# Side-chain changes in a minibinder against RusA

The binder covers a surface of the crossover junction endodeoxyribonuclease RusA that runs from a tryptophan-bearing helix and loop to a patch of aliphatic and acidic residues. The binder itself is a helical chain of 74 residues. Every structure and outcome described here is computed, and none is measured.

Target sequence: MMRFELPFPPTVWDIYVGWGKTRRKSPEYAKWVQDCGWFIRGRNDRIDTPFSLCVALKRPHSRMDLDNRLKPILDVLQHYQVIKNDNLCERITMTWDADIKSDCVVIVQRAEEALAA

Starting binder: MESKEELASRILRRVAEELERRGLSSNPENVNAVLKEVGEESVRDVQAPSRKAKRRYITDVAELVYDGLGEIFG

Each variant is made from the best design so far and compared with it. All changes are to the binder.

## Leu35Phe/Phe73Leu/Gly74Asn

Leu35, in helix 2, lies against target Trp13. At the C-terminus, Phe73 rests on target Trp19, which Gly74 only grazes. The predicted verdict is that these changes strongly destabilize binding, and they are dropped.

Phe35 and Leu73 keep their partners, while Asn74 finds none. Binder Ile11 and Gly39 lose contact with target Trp13, although Val43 gains it. The larger ring at 35 may disturb the fit around this tryptophan, but its effect is not isolated.

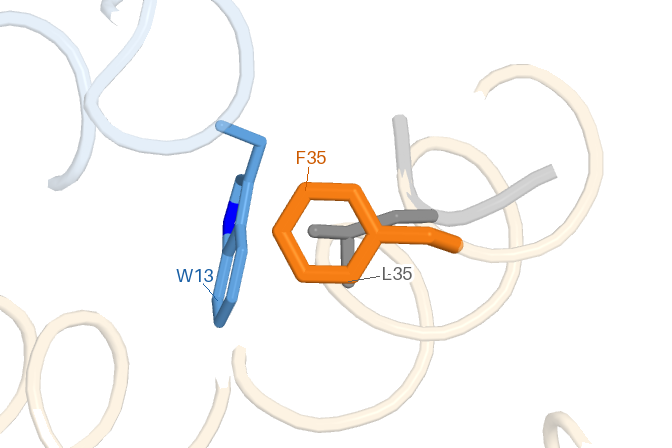
Leu35Phe beside target Trp13, with the old side chain in gray, the new one in orange and target residues in blue. In every panel, a dashed line is a polar contact in that particular model; the discussion ignores those that don't recur across predictions.

## Arg51Phe

Arg51, in helix 3, contacts target Leu70, Ile92 and Met94, forms a salt bridge with Asp67 and hydrogen-bonds to the Met94 backbone. With phenylalanine here, the complex is predicted to form less readily, so arginine stays.

The ring reaches only target Leu70 and Ile92. The site probably needs both parts of arginine: an aliphatic stem for packing and a charged tip for the polar partners.

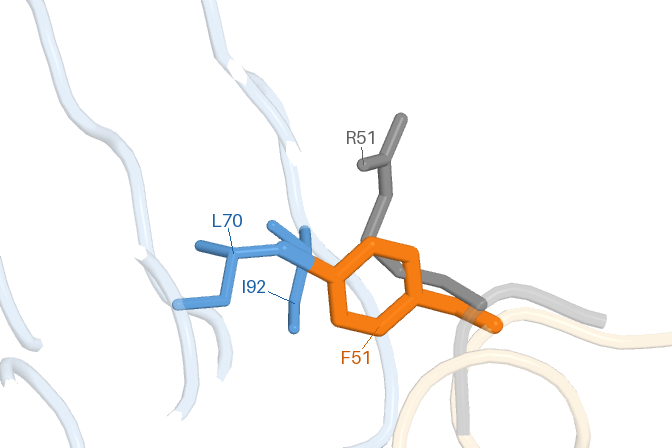
Arg51Phe near target Leu70 and Ile92, with the old binder laid onto the new pose.

## Pro28Glu

Pro28, in helix 2, sits against target Trp19. With glutamate in its place, predicted binding improves, and the change is carried forward.

Binder Glu28 retains that contact, extends to target Gly18 and forms a salt bridge with target Arg24. The gain likely comes from adding a complementary charge without giving up the packing.

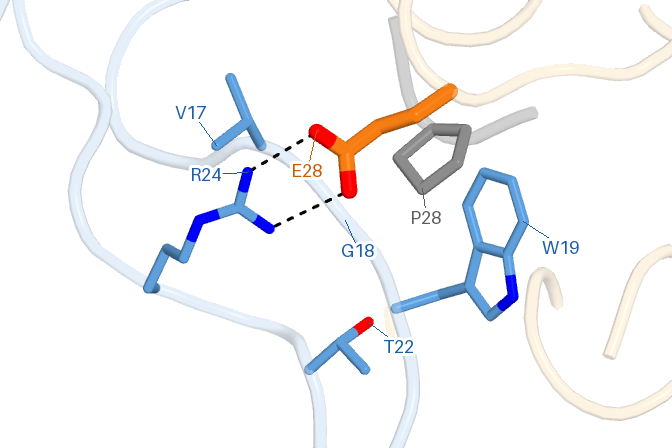
Pro28Glu beside target Gly18, Trp19 and Arg24.

## Ile58Pro/Ala62Gly/Val65Arg

Along helix 3, Ile58 contacts target Val12 and Asn68, Ala62 contacts Val12 and Trp13, and Val65 contacts Trp13. The combination is computed to be severely destabilizing for binding and is discarded.

The variant cannot be placed reliably on the target, so its contacts are unknown. Proline and glycine both tend to weaken helices, and arginine brings bulk and charge to a nonpolar contact. Any of these could be responsible.

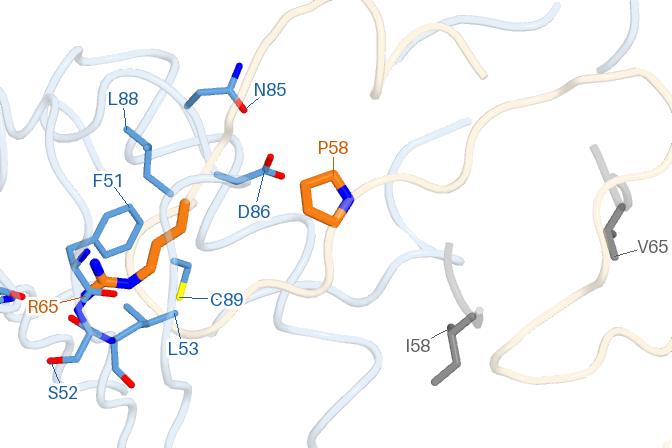
Ile58Pro and Val65Arg with the variant laid onto the earlier design's pose, showing target residues including Phe51, Leu53, Asp86 and Cys89.

## Glu28Ser

Binder Glu28 touches target Gly18 and Trp19 and pairs with Arg24. If it becomes serine, the complex is expected to form less readily, and glutamate is retained.

Ser28 touches only target Trp19, much as proline did. This supports the inference that glutamate's reach and charge are what help here.

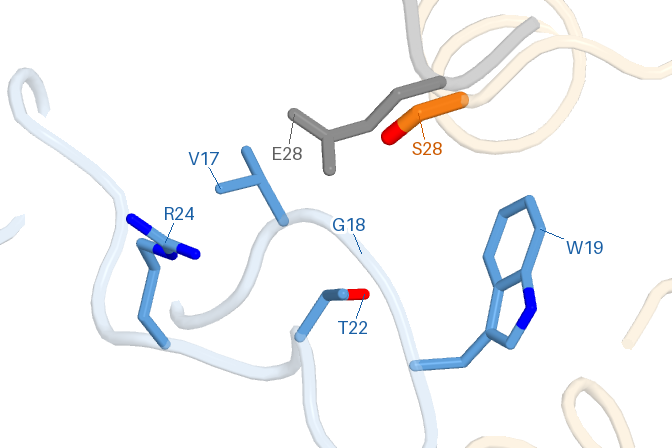
Glu28Ser beside target Gly18, Trp19 and Arg24.

## Ala16Ile/Glu40Asn/Val46Ile

Ala16, in helix 1, and Val46, in a loop, have no persistent target contact. Glu40, in helix 2, brushes target Trp13 and Asn68. Modelled binding improves with these changes, and all are kept.

Asn40 hydrogen-bonds to target Asn68, against which binder Val43 now packs, while binder Asp67 loses a salt bridge to target Arg23. A neutral amide may suit this spot near the acidic target Asp65. Neither isoleucine engages the target, but they could act through the binder's fold, so the credit cannot be assigned.

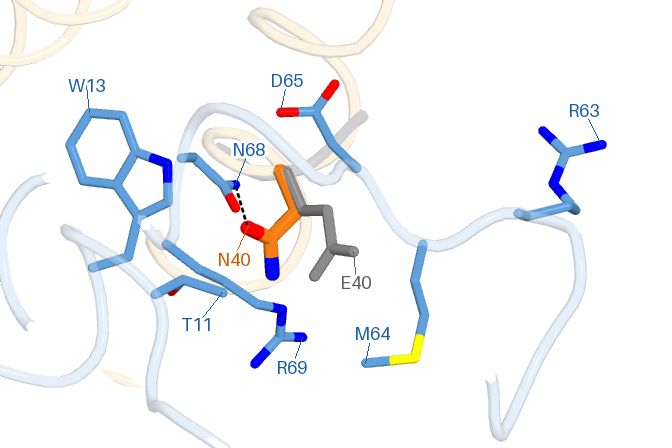
Glu40Asn among target Trp13, Asp65, Asn68 and Arg69.

## Val31Phe/Arg51Ile

Val31, in helix 2, rests on target Trp19. Arg51 pairs with target Asp67 and lies across Leu70, Ile92 and Met94. The computed verdict is strongly destabilizing for binding, and neither change is kept.

Phe31 still meets target Trp19, but Ile51 reaches only Ile92, and binder Lys36 leaves target Trp13. As with Phe51, the missing salt bridge and reduced packing are plausible causes, though Phe31 may contribute.

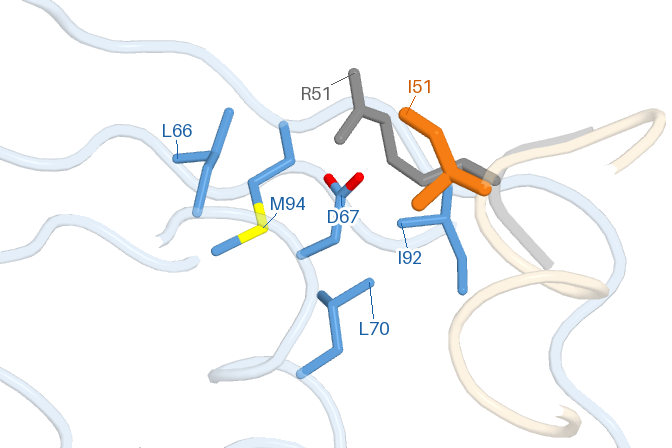
Arg51Ile among target Asp67, Leu70, Ile92 and Met94.

## Lys52Leu

Lys52, in helix 3, hydrogen-bonds to the backbone of target Cys89. With leucine, the complex is predicted to form about as readily, and the change is not adopted.

Leu52 lies against target Cys89, Glu90 and Ile92. The added packing may simply offset the lost hydrogen bond.

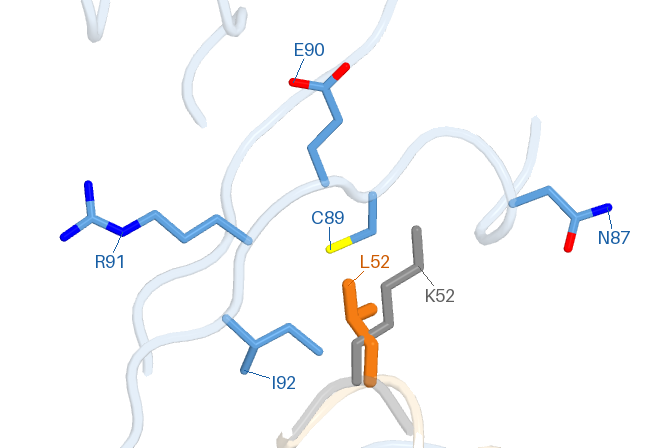
Lys52Leu beside target Cys89, Glu90 and Ile92.

## Glu28Trp/Arg55Ala/Gly74Gln

Binder Glu28 pairs with target Arg24 beside Gly18 and Trp19, and Gly74 skims Trp19. Arg55, in helix 3, covers target Leu70 and Leu74 and pairs with Asp86. Predicted binding suffers, and the variant is set aside.

Trp28 lies on target Val17 and Trp19, Ala55 reaches only Leu70, and Gln74 has no stable partner. The salt bridges from 28 and 55 are gone, as is that between binder Lys54 and target Asp65. These losses and the thinner packing at 55 may all matter.

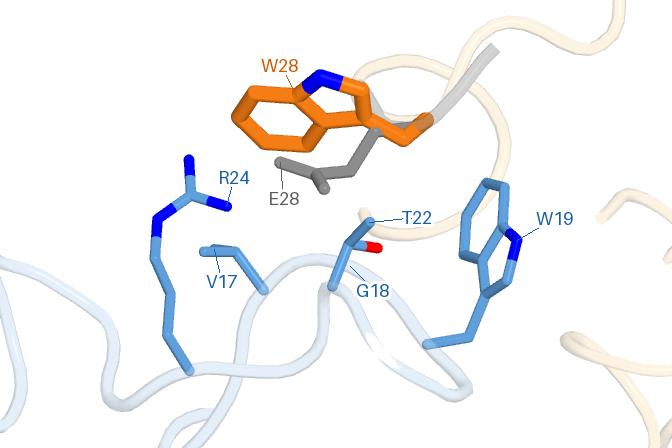
Glu28Trp beside target Val17, Trp19 and Arg24.

## Asn32Gly/Asn40Lys/Val65Ile

In helix 2, Asn32 contacts target Val17 and hydrogen-bonds to the Gly18 backbone, while Asn40 bonds to target Asn68. Val65 lies against target Trp13. Together the changes are predicted to destabilize binding greatly and are not retained.

Gly32 loses its contacts, Lys40 only brushes the target, and Ile65 stays on target Trp13. Binder Ile11 and Gly39 again disengage from that tryptophan as Val43 moves onto it. Lost hydrogen bonds and a shifted helix 2 are possible explanations.

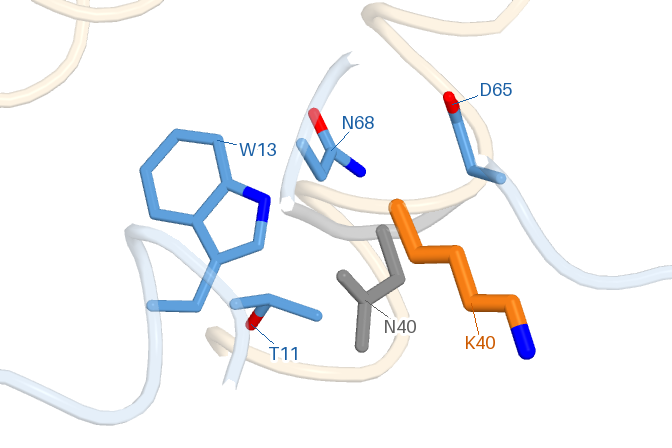
Asn40Lys near target Trp13, Asp65 and Asn68.

## Lys54Arg/Arg55Gln/Ile58Val

In helix 3, Lys54 pairs with target Asp65 and Asp67, Arg55 contacts Leu70, Leu74 and Asp86, and Ile58 contacts Val12, Asp67 and Asn68. After these changes the complex is expected to form less readily, so they are dropped.

Arg54 preserves the salt bridges. Gln55 keeps only target Leu70, and Val58 hardly reaches Val12 and Asn68. The smaller side chains at 55 and 58 are the likelier causes, though their effects are not separated.

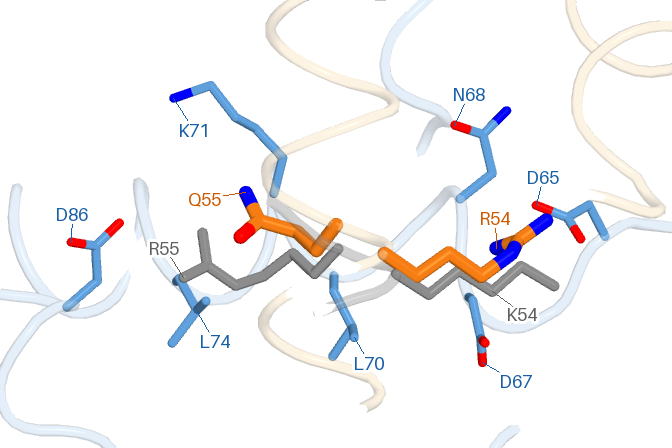
Arg55Gln and Lys54Arg among target Asp65, Asp67, Leu70, Leu74 and Asp86.

## Glu63Leu

Glu63, in helix 3, forms a salt bridge with target Arg23. Modelled binding is essentially unaffected by leucine, and glutamate remains.

Leu63 makes only glancing contact with the arginine. The salt bridge therefore appears to contribute little, perhaps because water competes for both charges.

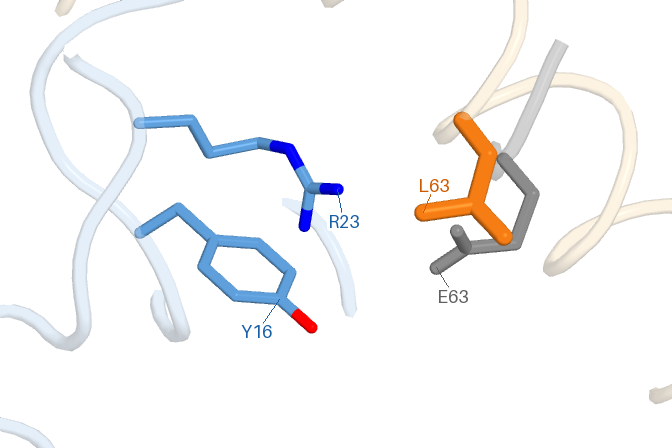
Glu63Leu near target Tyr16 and Arg23.

## Arg55Trp/Gly70Ser

Arg55 lies over target Leu70 and Leu74 and pairs with Asp86. Gly70, late in helix 3, grazes target Trp19 and Gly20. The predicted verdict is stabilizing for binding, and both changes are carried forward.

Trp55 spreads across target Leu70, Lys71, Leu74, Asp86 and Ile92. Binder Arg56 takes over the salt bridge to target Asp86, although binder Lys54 loses target Asp65. Ser70 remains marginal. Broad coverage by the indole is the likely benefit, consistent with the poorer Ala55 and Gln55 variants, but serine's share is not tested separately.

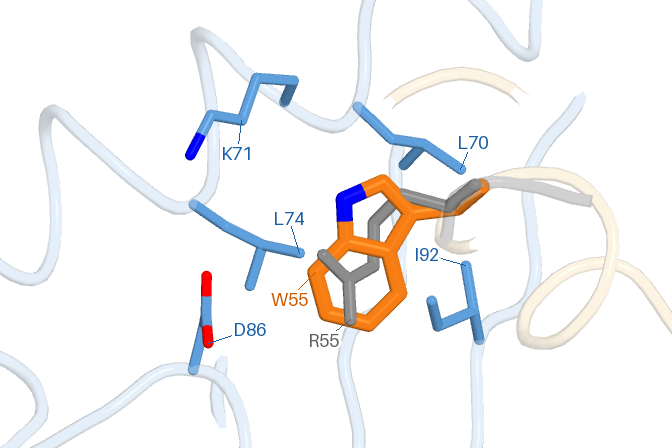
Arg55Trp against target Leu70, Lys71, Leu74, Asp86 and Ile92.

## Ser70Gln

Ser70 lightly touches target Trp19 and Gly20. With glutamine, the complex is computed to form about as readily, and serine stays.

Gln70 packs against both residues, but binder Arg56 no longer pairs with target Asp86, and binder Lys52 leaves target Ile92. The gains and losses may cancel.

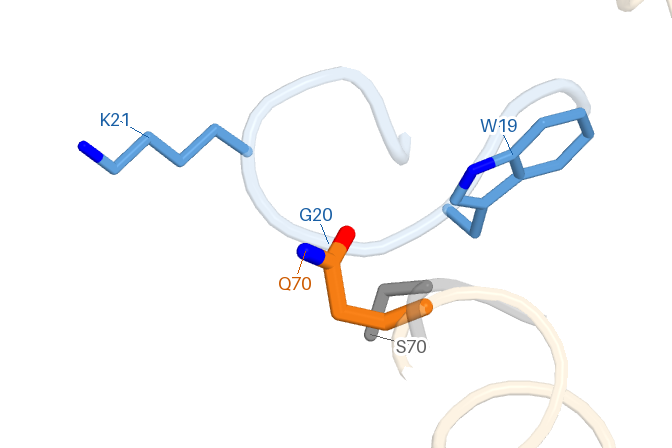
Ser70Gln beside target Trp19, Gly20 and Lys21.

## Asn27Met

Asn27, in the loop before helix 2, only skims target Trp19. Predicted binding is little affected by methionine, which is not adopted.

Met27 makes no lasting contact, suggesting a position peripheral to the interface. Binder Arg51 loses some packing far away, which the local contacts do not explain.

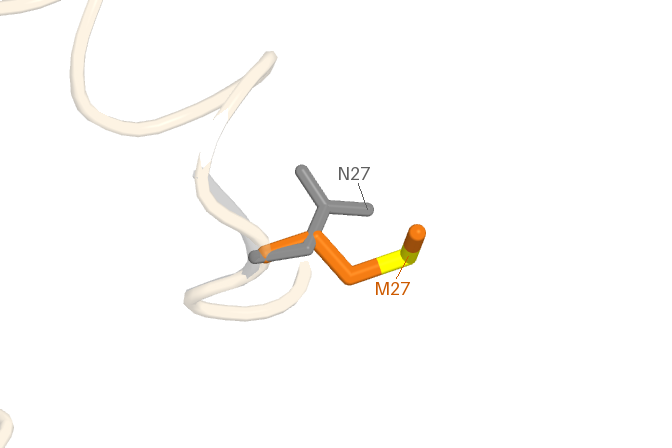
Asn27Met, with no target residue close enough to be drawn.

## Lys36Arg

Lys36, in helix 2, lies against target Trp13 and Asp14 and forms salt bridges with Asp14 and the target's own Glu28. The change is predicted to be roughly neutral for binding, and lysine is retained.

Arg36 keeps the contact with target Trp13 and the bridge to Asp14 but loses target Glu28. Either long, positive side chain appears adequate.

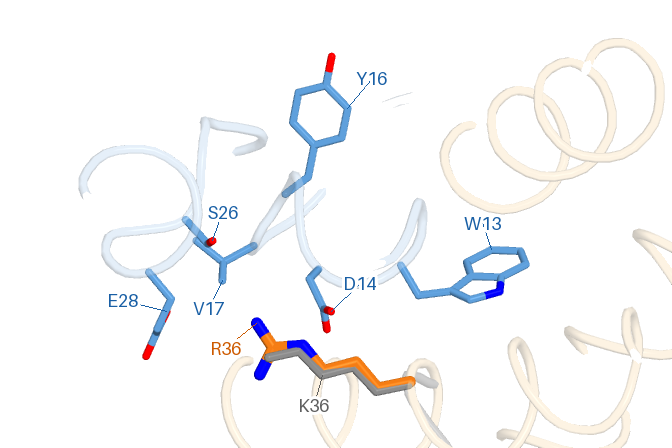
Lys36Arg near target Trp13, Asp14 and Glu28.

## The final design and the target's preferences

The best design overall is the Arg55Trp/Gly70Ser variant, which also carries Pro28Glu and Ala16Ile/Glu40Asn/Val46Ile. It is predicted to bind far better than the starting design, with a confidently modelled interface.

Final binder: MESKEELASRILRRVIEELERRGLSSNEENVNAVLKEVGNESVRDIQAPSRKAKWRYITDVAELVYDGLSEIFG

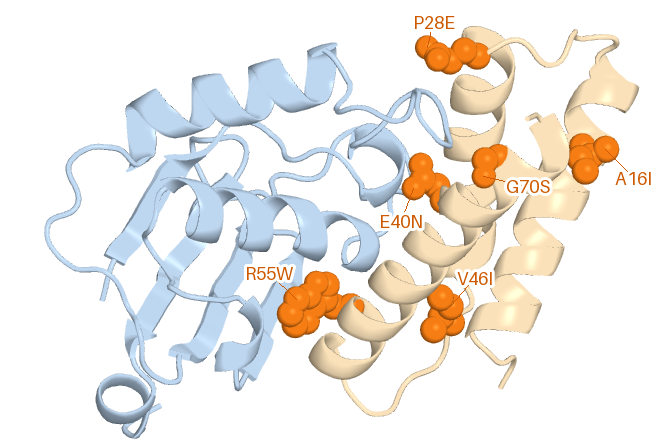
The whole final complex, with the target in pale blue, the binder in pale orange and side chains that differ from the start as orange spheres.

The predictions favor a close, largely nonpolar fit around the target's tryptophans. Binder Ile11, Leu35, Ala62, Val65 and Tyr66 surround target Trp13, which also hydrogen-bonds to the binder's Gly39 backbone. Binder Val31, Leu69 and Phe73 cover target Trp19.

The clearest single-position preferences are glutamate at 28, facing target Arg24, and arginine at 51, joining target Asp67 to the neighboring hydrophobic residues. Evidence from combined changes also favors a large aromatic at 55 over target Leu70 and Leu74, asparagine at 40 beside target Asn68, and isoleucine at 58. Position 36 accepts lysine or arginine, while 27, 52, 63 and 70 tolerate the substitutions tried.

The predictions disfavor purely hydrophobic residues at 51 and loss of the negative charge at 28. Less directly, they argue against smaller side chains at 55 and 58, proline or glycine substitutions within the contacting helices, and changes that disturb the packing around target Trp13.